How do you grip a surface that mixes positive and negative charges with greasy side chains? Each polar group buried there gives up water and needs a partner in return. That is the problem a bacterial DUF2188 domain-containing protein poses for our 78-residue helical minibinder. Every structure and verdict here is computed, and no affinity has been measured.

The target: MSKKSQHVVKGSKGGWDVKKGGGEKASRHFDTQEEAIDYGRQVAKNQKAEFYVHGRDGKIRSKDSYGNDPHPPKDKK

The starting binder: SFNIVKKLVKKLLKKLRKKLSKKDFKKVRKTVNKIVRRYERRWRAAGGSDSAKVLDMIFWRIEDAAEDAAEIIVRRSQ

In silico complex, binder last:
């Protein structure tokens, strides 16, 4: 099963963009990385996606997985 | 401790001072100091981990935020 991904990347005209991996159009744009990270994390959590943050140099600085972890067991009797 | 992050931020600000006008640098410094205080508060609330991995990630976020501030301030000056 393919995993969805969300990426925070430096915008070509400044600022930071949040975009879906795989060529999705219509990104959200923010003036600061912090705003982009807050939004992108929320979207990744909602979509159970991988969440990647790229530094301004293009290198991936962090990743979080929201789609790999099953719900904890409800009760372990 | 978080002092490691503050030490790295001092070096970052020294580098930025060389690249910016005195007026622009004062604005960037004020913004970066606010950001550092915010991250320190969040770090303490999360348990104050001395993990190198945690502290490195905090510094990288501050570095990108500082460069964001510098870029915005320089653009407005032009």
């Amino acid at each position: 099963m393919s995993k969805k991904s969300q990426h925070v990347v430096k915008g070509s005209k400044g600022g930071w963009d949040v975009k879906k991996g795989g060529g999705e159009k219509a990104s959200r744009h923010f003036d600061t990385q912090e705003e982009a990270i807050d939004y992108g994390r929320q979207v990744a959590k909602n979509q159970k996606a991988e969440f990647y943050v790229h530094g301004r140099d293009g290198k991936i600085r962090s990743k979080d997985s929201y789609g790999n972890d099953p719900h904890p067991p409800k009760d372990k009797k | 401790s978080f002092n490691i992050v503050k030490k790295l931020v001092k070096k970052l600000l020294k580098k930025l001072r060389k690249k910016l006008s005195k007026k622009d640098f004062k604005k960037v410094r004020k913004t970066v100091n606010k950001i550092v205080r915010r991250y320190e508060r969040r770090w303490r609330a999360a348990g104050g981990s001395d993990s190198a991995k945690v502290l490195d990630m905090i510094f990288w976020r501050i570095e990108d935020a500082a460069e964001d501030a510098a870029e915005i301030i320089v653009r407005r000056s032009q």

Does changing tyrosine 39 to asparagine and isoleucine 72 to histidine make this binder stickier? Tyr39, on the second helix, hydrogen-bonds and packs against the target's Glu34; Ile72, on the third, grazes the target's Asp31. No, it is predicted to be less sticky. The mutant has no reliable docked position, and either substitution could be responsible.

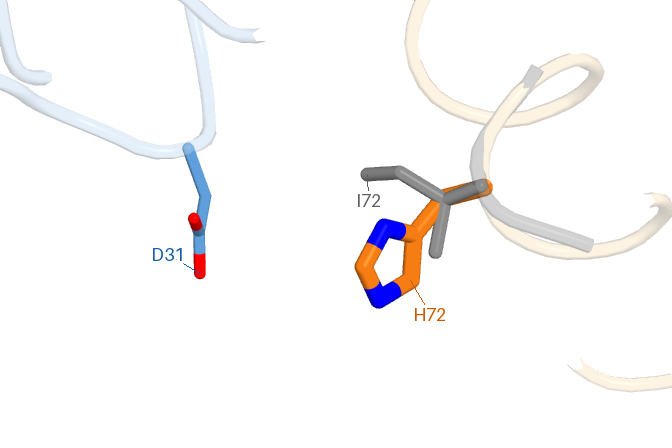
Isoleucine 72 to histidine near target Asp31, overlaid on the earlier pose, with the old side chain gray, the new orange and the target's residues blue. Throughout, dashed lines are the polar contacts of just the one model drawn; the discussion ignores those that don't recur across predictions.

Gain, loss or no change from tyrosine 39 to glutamate with glutamate 67 to aspartate? Tyr39 meets Glu34, while the third helix's Glu67 rests against the target's Arg56. A large predicted loss, with no trustworthy pose. An acid facing Glu34 may be repelled, but the shorter side chain at 67 is also a suspect.

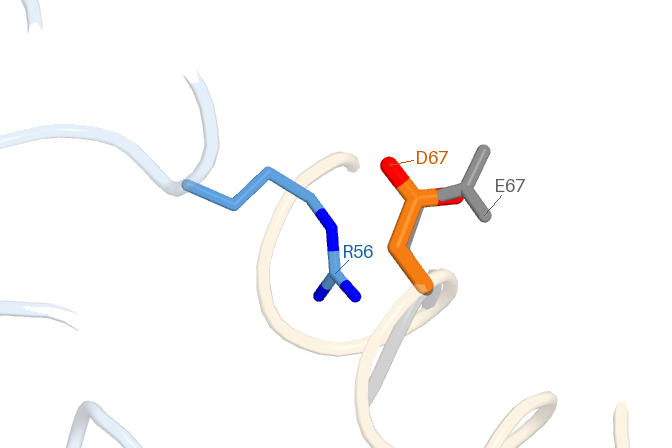
Glutamate 67 to aspartate beside target Arg56, overlaid on the earlier pose.

Can you say whether methionine 57 to arginine with glutamate 67 to arginine raises binding? Met57, also on the third helix, brushes the target's Ser62, and Glu67 leans on Arg56. It doesn't; predicted binding is flat. Arg57 finds no lasting partner, Arg67 packs against Arg56 despite their like charges, and the binder's Asp68 picks up the target's Thr32. Perhaps packing matters more than charge at 67.

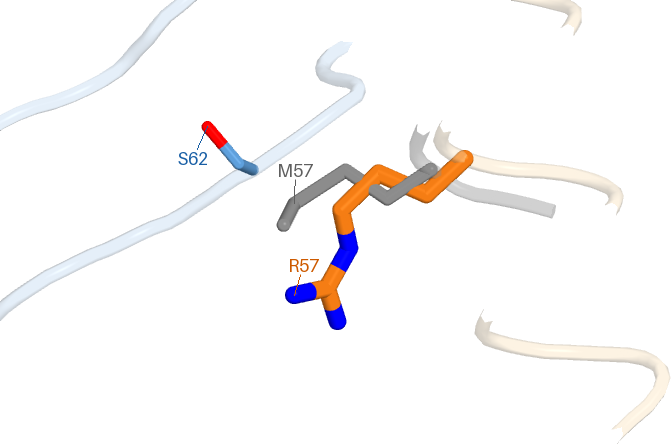
Methionine 57 to arginine, with target Ser62.

Does methionine 57 to tyrosine, replacing that light touch on Ser62, make the binder stickier? No, about equally sticky in the model. Tyr57 makes no consistent contact. Elsewhere, the binder's Trp60 gains packing on target Val53 and Gly55. The binder's Arg61 drops its hydrogen bond to Ser62 and takes over a salt bridge to Glu34 from binder Arg38. These shifts may cancel.

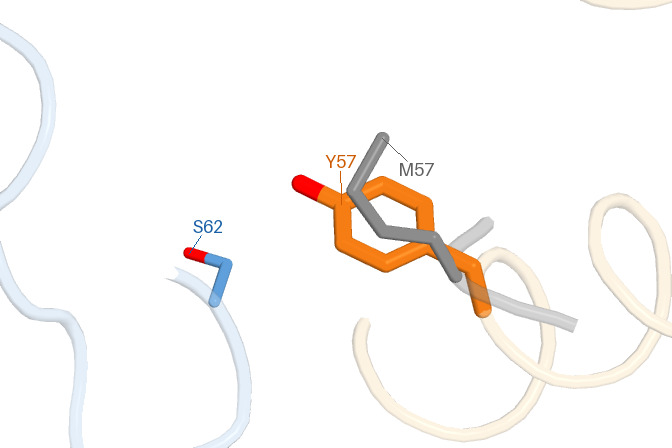
Methionine 57 to tyrosine, with target Ser62.

Gain, loss or no change from aspartate 68 to glutamate? On the third helix, Asp68 packs against the target's Trp16, hydrogen-bonds to it and to the backbone of target Gln33, and forms a salt bridge with Arg56. A large predicted loss, leaving the pose uncertain. The charge is unchanged, so the extra carbon probably pushes the carboxylate out of register with its partners.

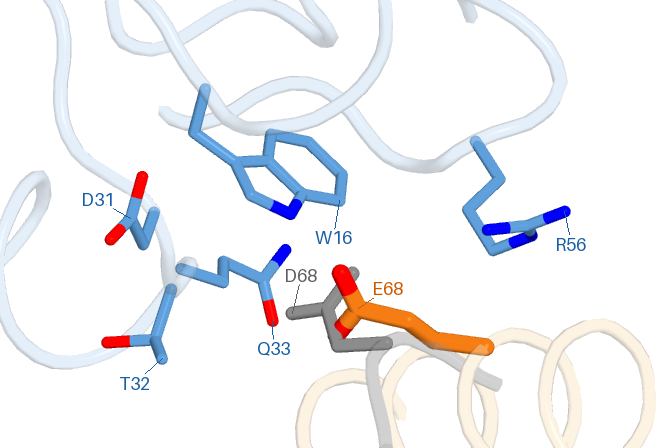
Aspartate 68 to glutamate among target Trp16, Asp31, Thr32, Gln33 and Arg56.

Would you say glutamate 67 to lysine with arginine 75 to leucine raises binding? Glu67 lies against Arg56; Arg75, near the binder's end, holds nothing steadily. It doesn't; it lowers predicted binding, and no dependable pose emerges. Repulsion from Arg56 is a tempting explanation, but the mutant with arginine at 67 held its ground.

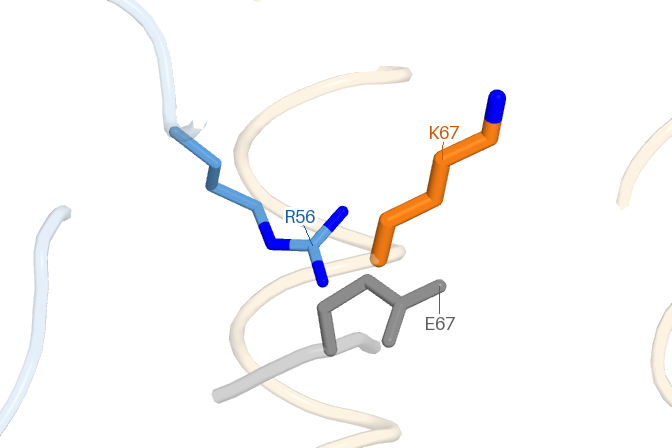
Glutamate 67 to lysine, with target Arg56.

Does arginine 75 to leucine alone, at a position with no regular partner, make the binder stickier? No, less sticky by prediction, again without a reliable pose. The contacts don't explain this, but Leu75 could account for the previous loss.

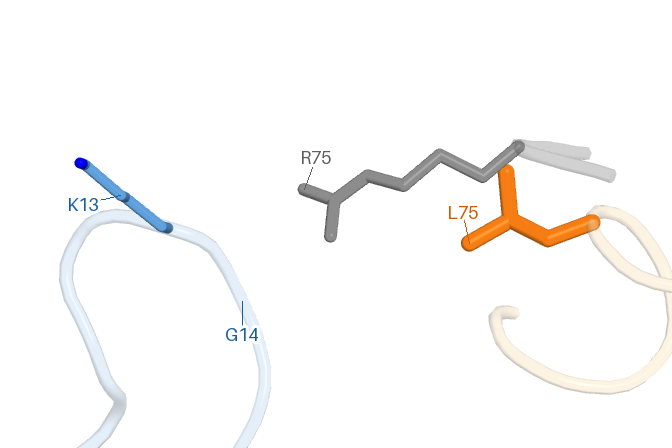
Arginine 75 to leucine, with target Lys13 and Gly14.

Gain, loss or no change from aspartate 68 to asparagine, in the midst of Trp16, Gln33 and Arg56? A large predicted loss, with no convincing placement. Asparagine keeps the size but cannot form the salt bridge, and it trades a hydrogen-bond acceptor for a donor. Since glutamate also fares badly, this site seems to need both the charge and the short reach.

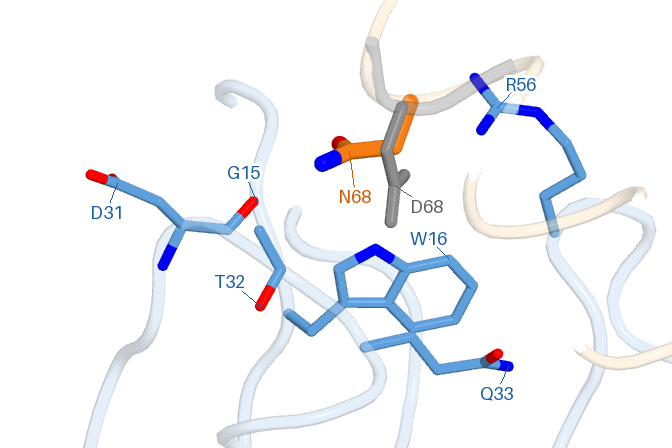
Aspartate 68 to asparagine, overlaid on the earlier pose, among target Gly15, Trp16, Asp31, Thr32, Gln33 and Arg56.

Can you say whether aspartate 64 to glutamate raises binding? Asp64, one helical turn before Asp68, packs against Gln33 and hydrogen-bonds to it. It does, by a large predicted margin, and this becomes the best design so far. Glu64 packs against the target's Trp16, Gln33, Gly55 and Arg56, with a salt bridge and backbone hydrogen bonds to Arg56. Asp68 adds Thr32, while binder Arg61 lets go of Ser62. Here the extra carbon apparently brings new partners within reach.

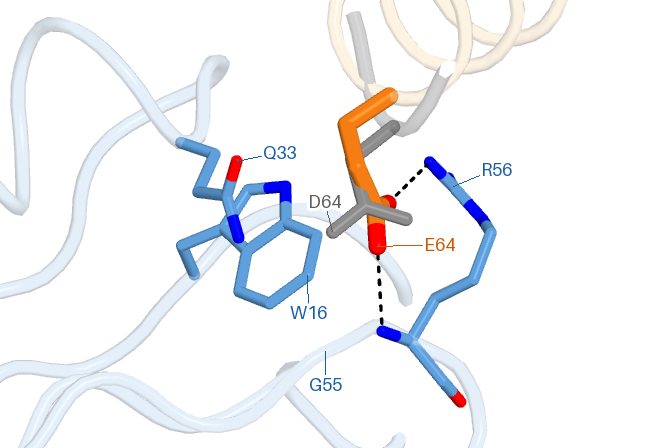
Aspartate 64 to glutamate among target Trp16, Gln33, Gly55 and Arg56.

With Glu64 kept, does tyrosine 39 to tryptophan plus methionine 57 to glutamine make the binder stickier? Tyr39 now only skims Glu34, and Met57 grazes the target's Arg61. Yes, stickier in the prediction, and both substitutions join the best design so far. Trp39 still just skims Glu34, but Gln57 hydrogen-bonds to the backbone of target Arg61. The binder's own Arg61 replaces Arg38 in bridging to Glu34. The amide's new bond plausibly helps, though neither substitution is tested alone.

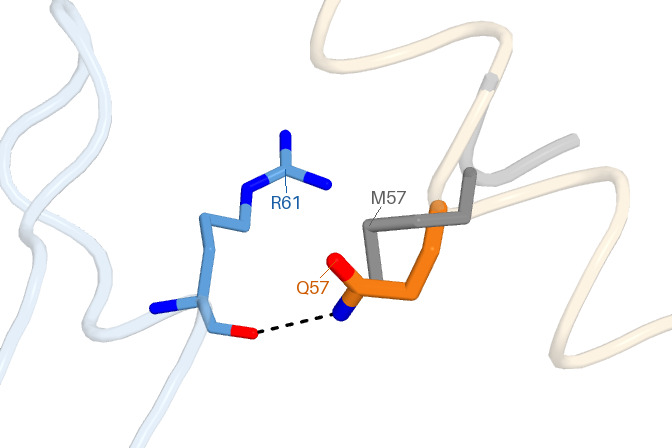
Methionine 57 to glutamine, with target Arg61.

Gain, loss or no change from arginine 75 to methionine, where the arginine still lacks a steady partner? No predicted change. Met75 is equally unattached, so this design doesn't seem to need a charge there.

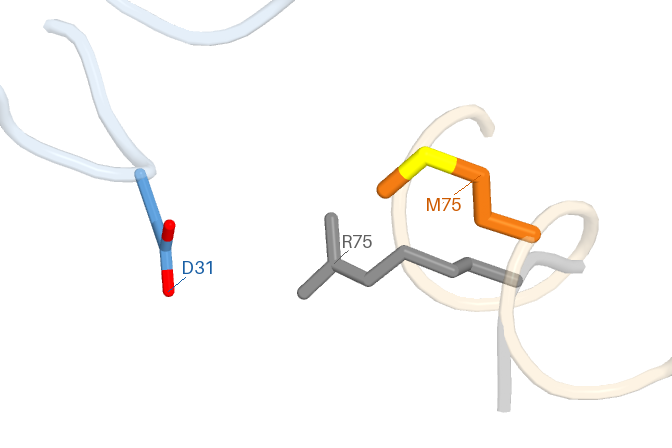
Arginine 75 to methionine, with target Asp31.

Would you say arginine 42 to aspartate with glutamate 71 to glutamine raises binding? Arg42, on the second helix, now brushes Glu34; Glu71, on the third, forms salt bridges with the target's Lys10 and Arg56. It doesn't; it lowers predicted binding. Asp42 has no stable contact, and Gln71 only grazes its partners. The lost bridges are the likelier cause, although an acid near Glu34 could contribute.

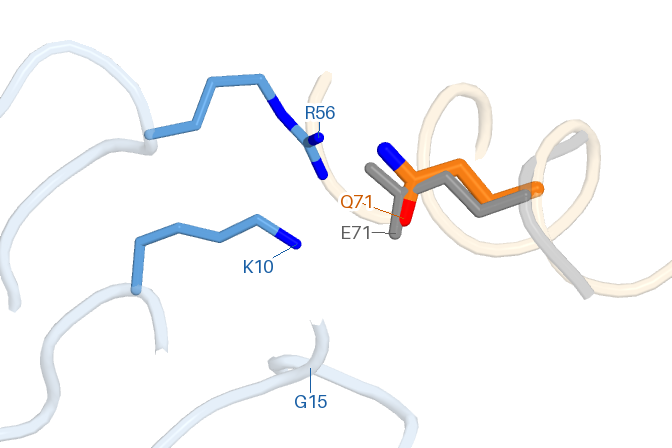
Glutamate 71 to glutamine, with target Lys10, Gly15 and Arg56.

Does glutamate 67 to leucine, at the spot resting on Arg56, make the binder stickier? No, about equally sticky as modelled. Leu67 also packs against Arg56, suggesting that a hydrocarbon surface is enough here.

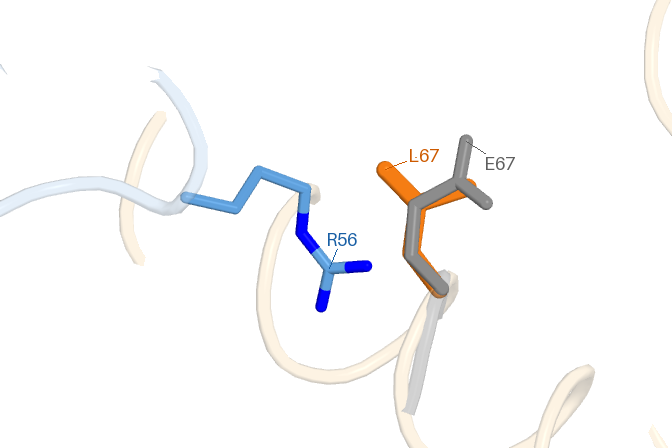
Glutamate 67 to leucine, with target Arg56.

Gain, loss or no change from arginine 61 to alanine with glutamate 67 to aspartate? The binder's Arg61, on the third helix, bridges to Glu34 and packs on target Ile37; Glu67 touches Arg56. A large predicted loss. Ala61 holds nothing and Gln57 loses its backbone bond, although Asp67 still meets Arg56 and binder Arg38 and Arg42 both bridge to Glu34. Removing arginine's combined charge and packing probably hurts, but Asp67 appears in an earlier large loss too, so we cannot clear it.

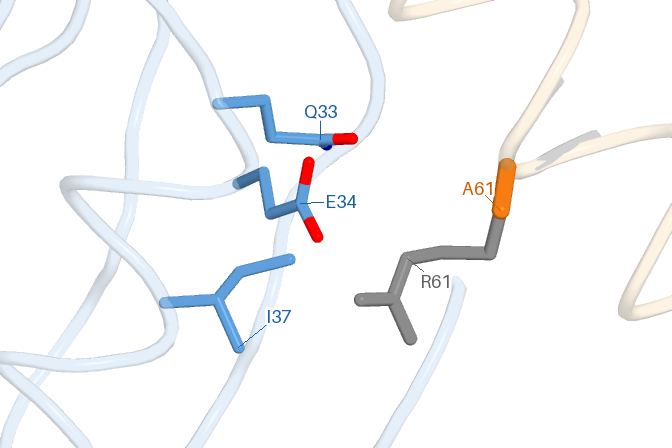
Arginine 61 to alanine, with target Gln33, Glu34 and Ile37.

Can you say whether lysine 14 to arginine with glutamate 67 to leucine raises binding? Lys14, on the binder's first helix, has no regular target contact, and Glu67 sits on Arg56. It doesn't; computed binding is flat. Arg14 stays unengaged and Leu67 keeps the packing. Arg42 gains a bridge to Glu34 while Glu64 slips off Gly55, apparently to little net effect.

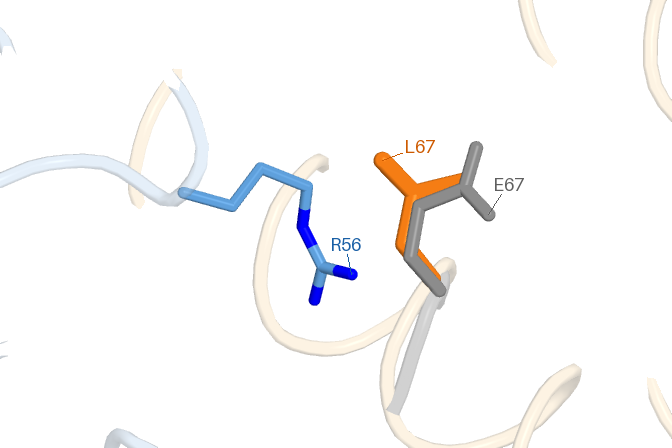
Glutamate 67 to leucine, with target Arg56.

Does isoleucine 72 to leucine make the binder stickier? Ile72 lightly touches the target's Asp31 and Thr32. No, about equally sticky by prediction. Leu72 packs against Asp31, but a greasy group probably earns little beside an acid.

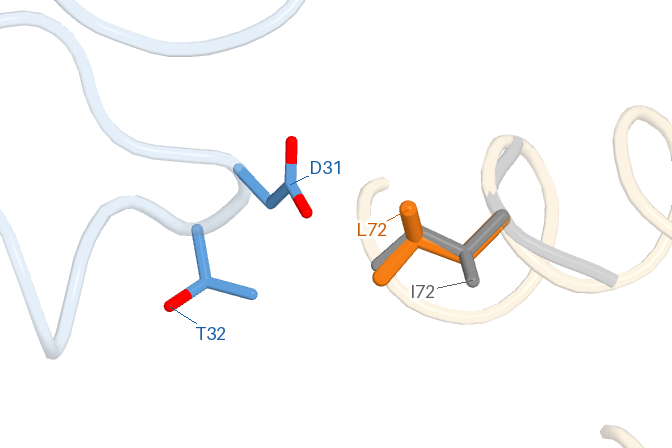
Isoleucine 72 to leucine, with target Asp31 and Thr32.

Gain, loss or no change from glutamate 64 to valine with arginine 75 to leucine? Glu64 engages Trp16, Gln33, Gly55 and Arg56, while Arg75 is unpartnered. A predicted loss. Val64 keeps its packing on Trp16 and Gln33 but loses Gly55 and every link to Arg56, and Leu75 holds nothing. Valine's short, nonpolar side chain likely costs binding, though Leu75 also lowered the starting design's prediction by itself.

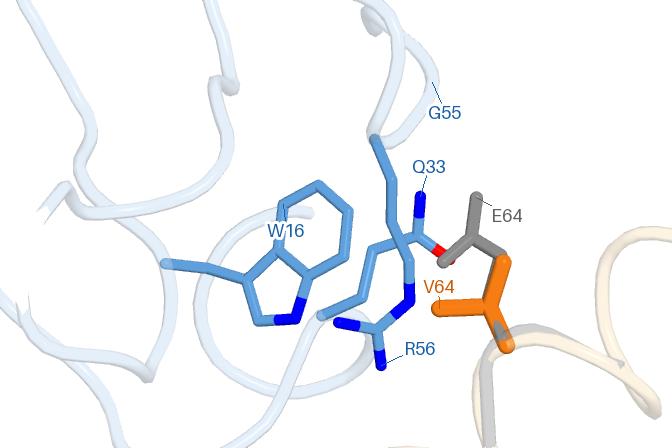
Glutamate 64 to valine among target Trp16, Gln33, Gly55 and Arg56.

The best design overall carries aspartate 64 to glutamate, tyrosine 39 to tryptophan and methionine 57 to glutamine. It is predicted to bind far better than the start, with a confidently modelled interface.

Its sequence: SFNIVKKLVKKLLKKLRKKLSKKDFKKVRKTVNKIVRRWERRWRAAGGSDSAKVLDQIFWRIEEAAEDAAEIIVRRSQ

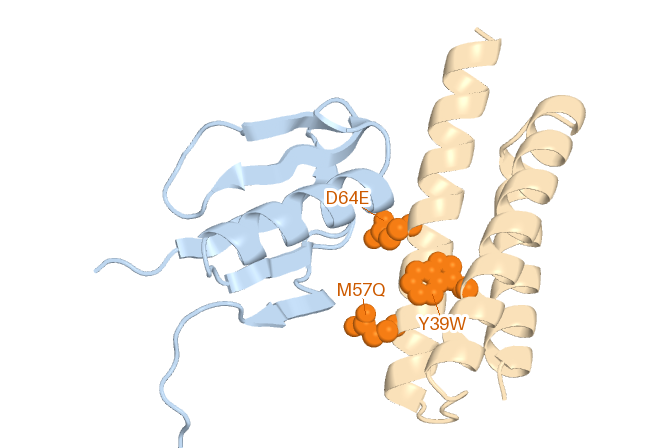
The final complex, with the target pale blue, the binder pale orange and the substituted side chains as orange spheres.

So what does this target want? The predictions favor a third helix that surrounds the target's Arg56 with acids of the proper length: glutamate at 64, aspartate at 68 beside target Trp16, and probably glutamate at 71, which also reaches target Lys10. On less direct evidence, they favor arginine at binder position 61 for target Glu34 and Ile37, and glutamine at 57 together with tryptophan at 39. The binder's Trp60, never varied, supplies packing against target Gln33, Val53 and Arg61. Position 67 accepts glutamate or leucine, and conservative or peripheral swaps at 14 and 72 offer no predicted gain.

Above all, the predictions warn against lengthening or neutralizing Asp68, and against shortening Glu64. Leucine at 75 is also best avoided, while aspartate at 67 and asparagine or glutamate at 39 remain suspect, having appeared only in paired losses.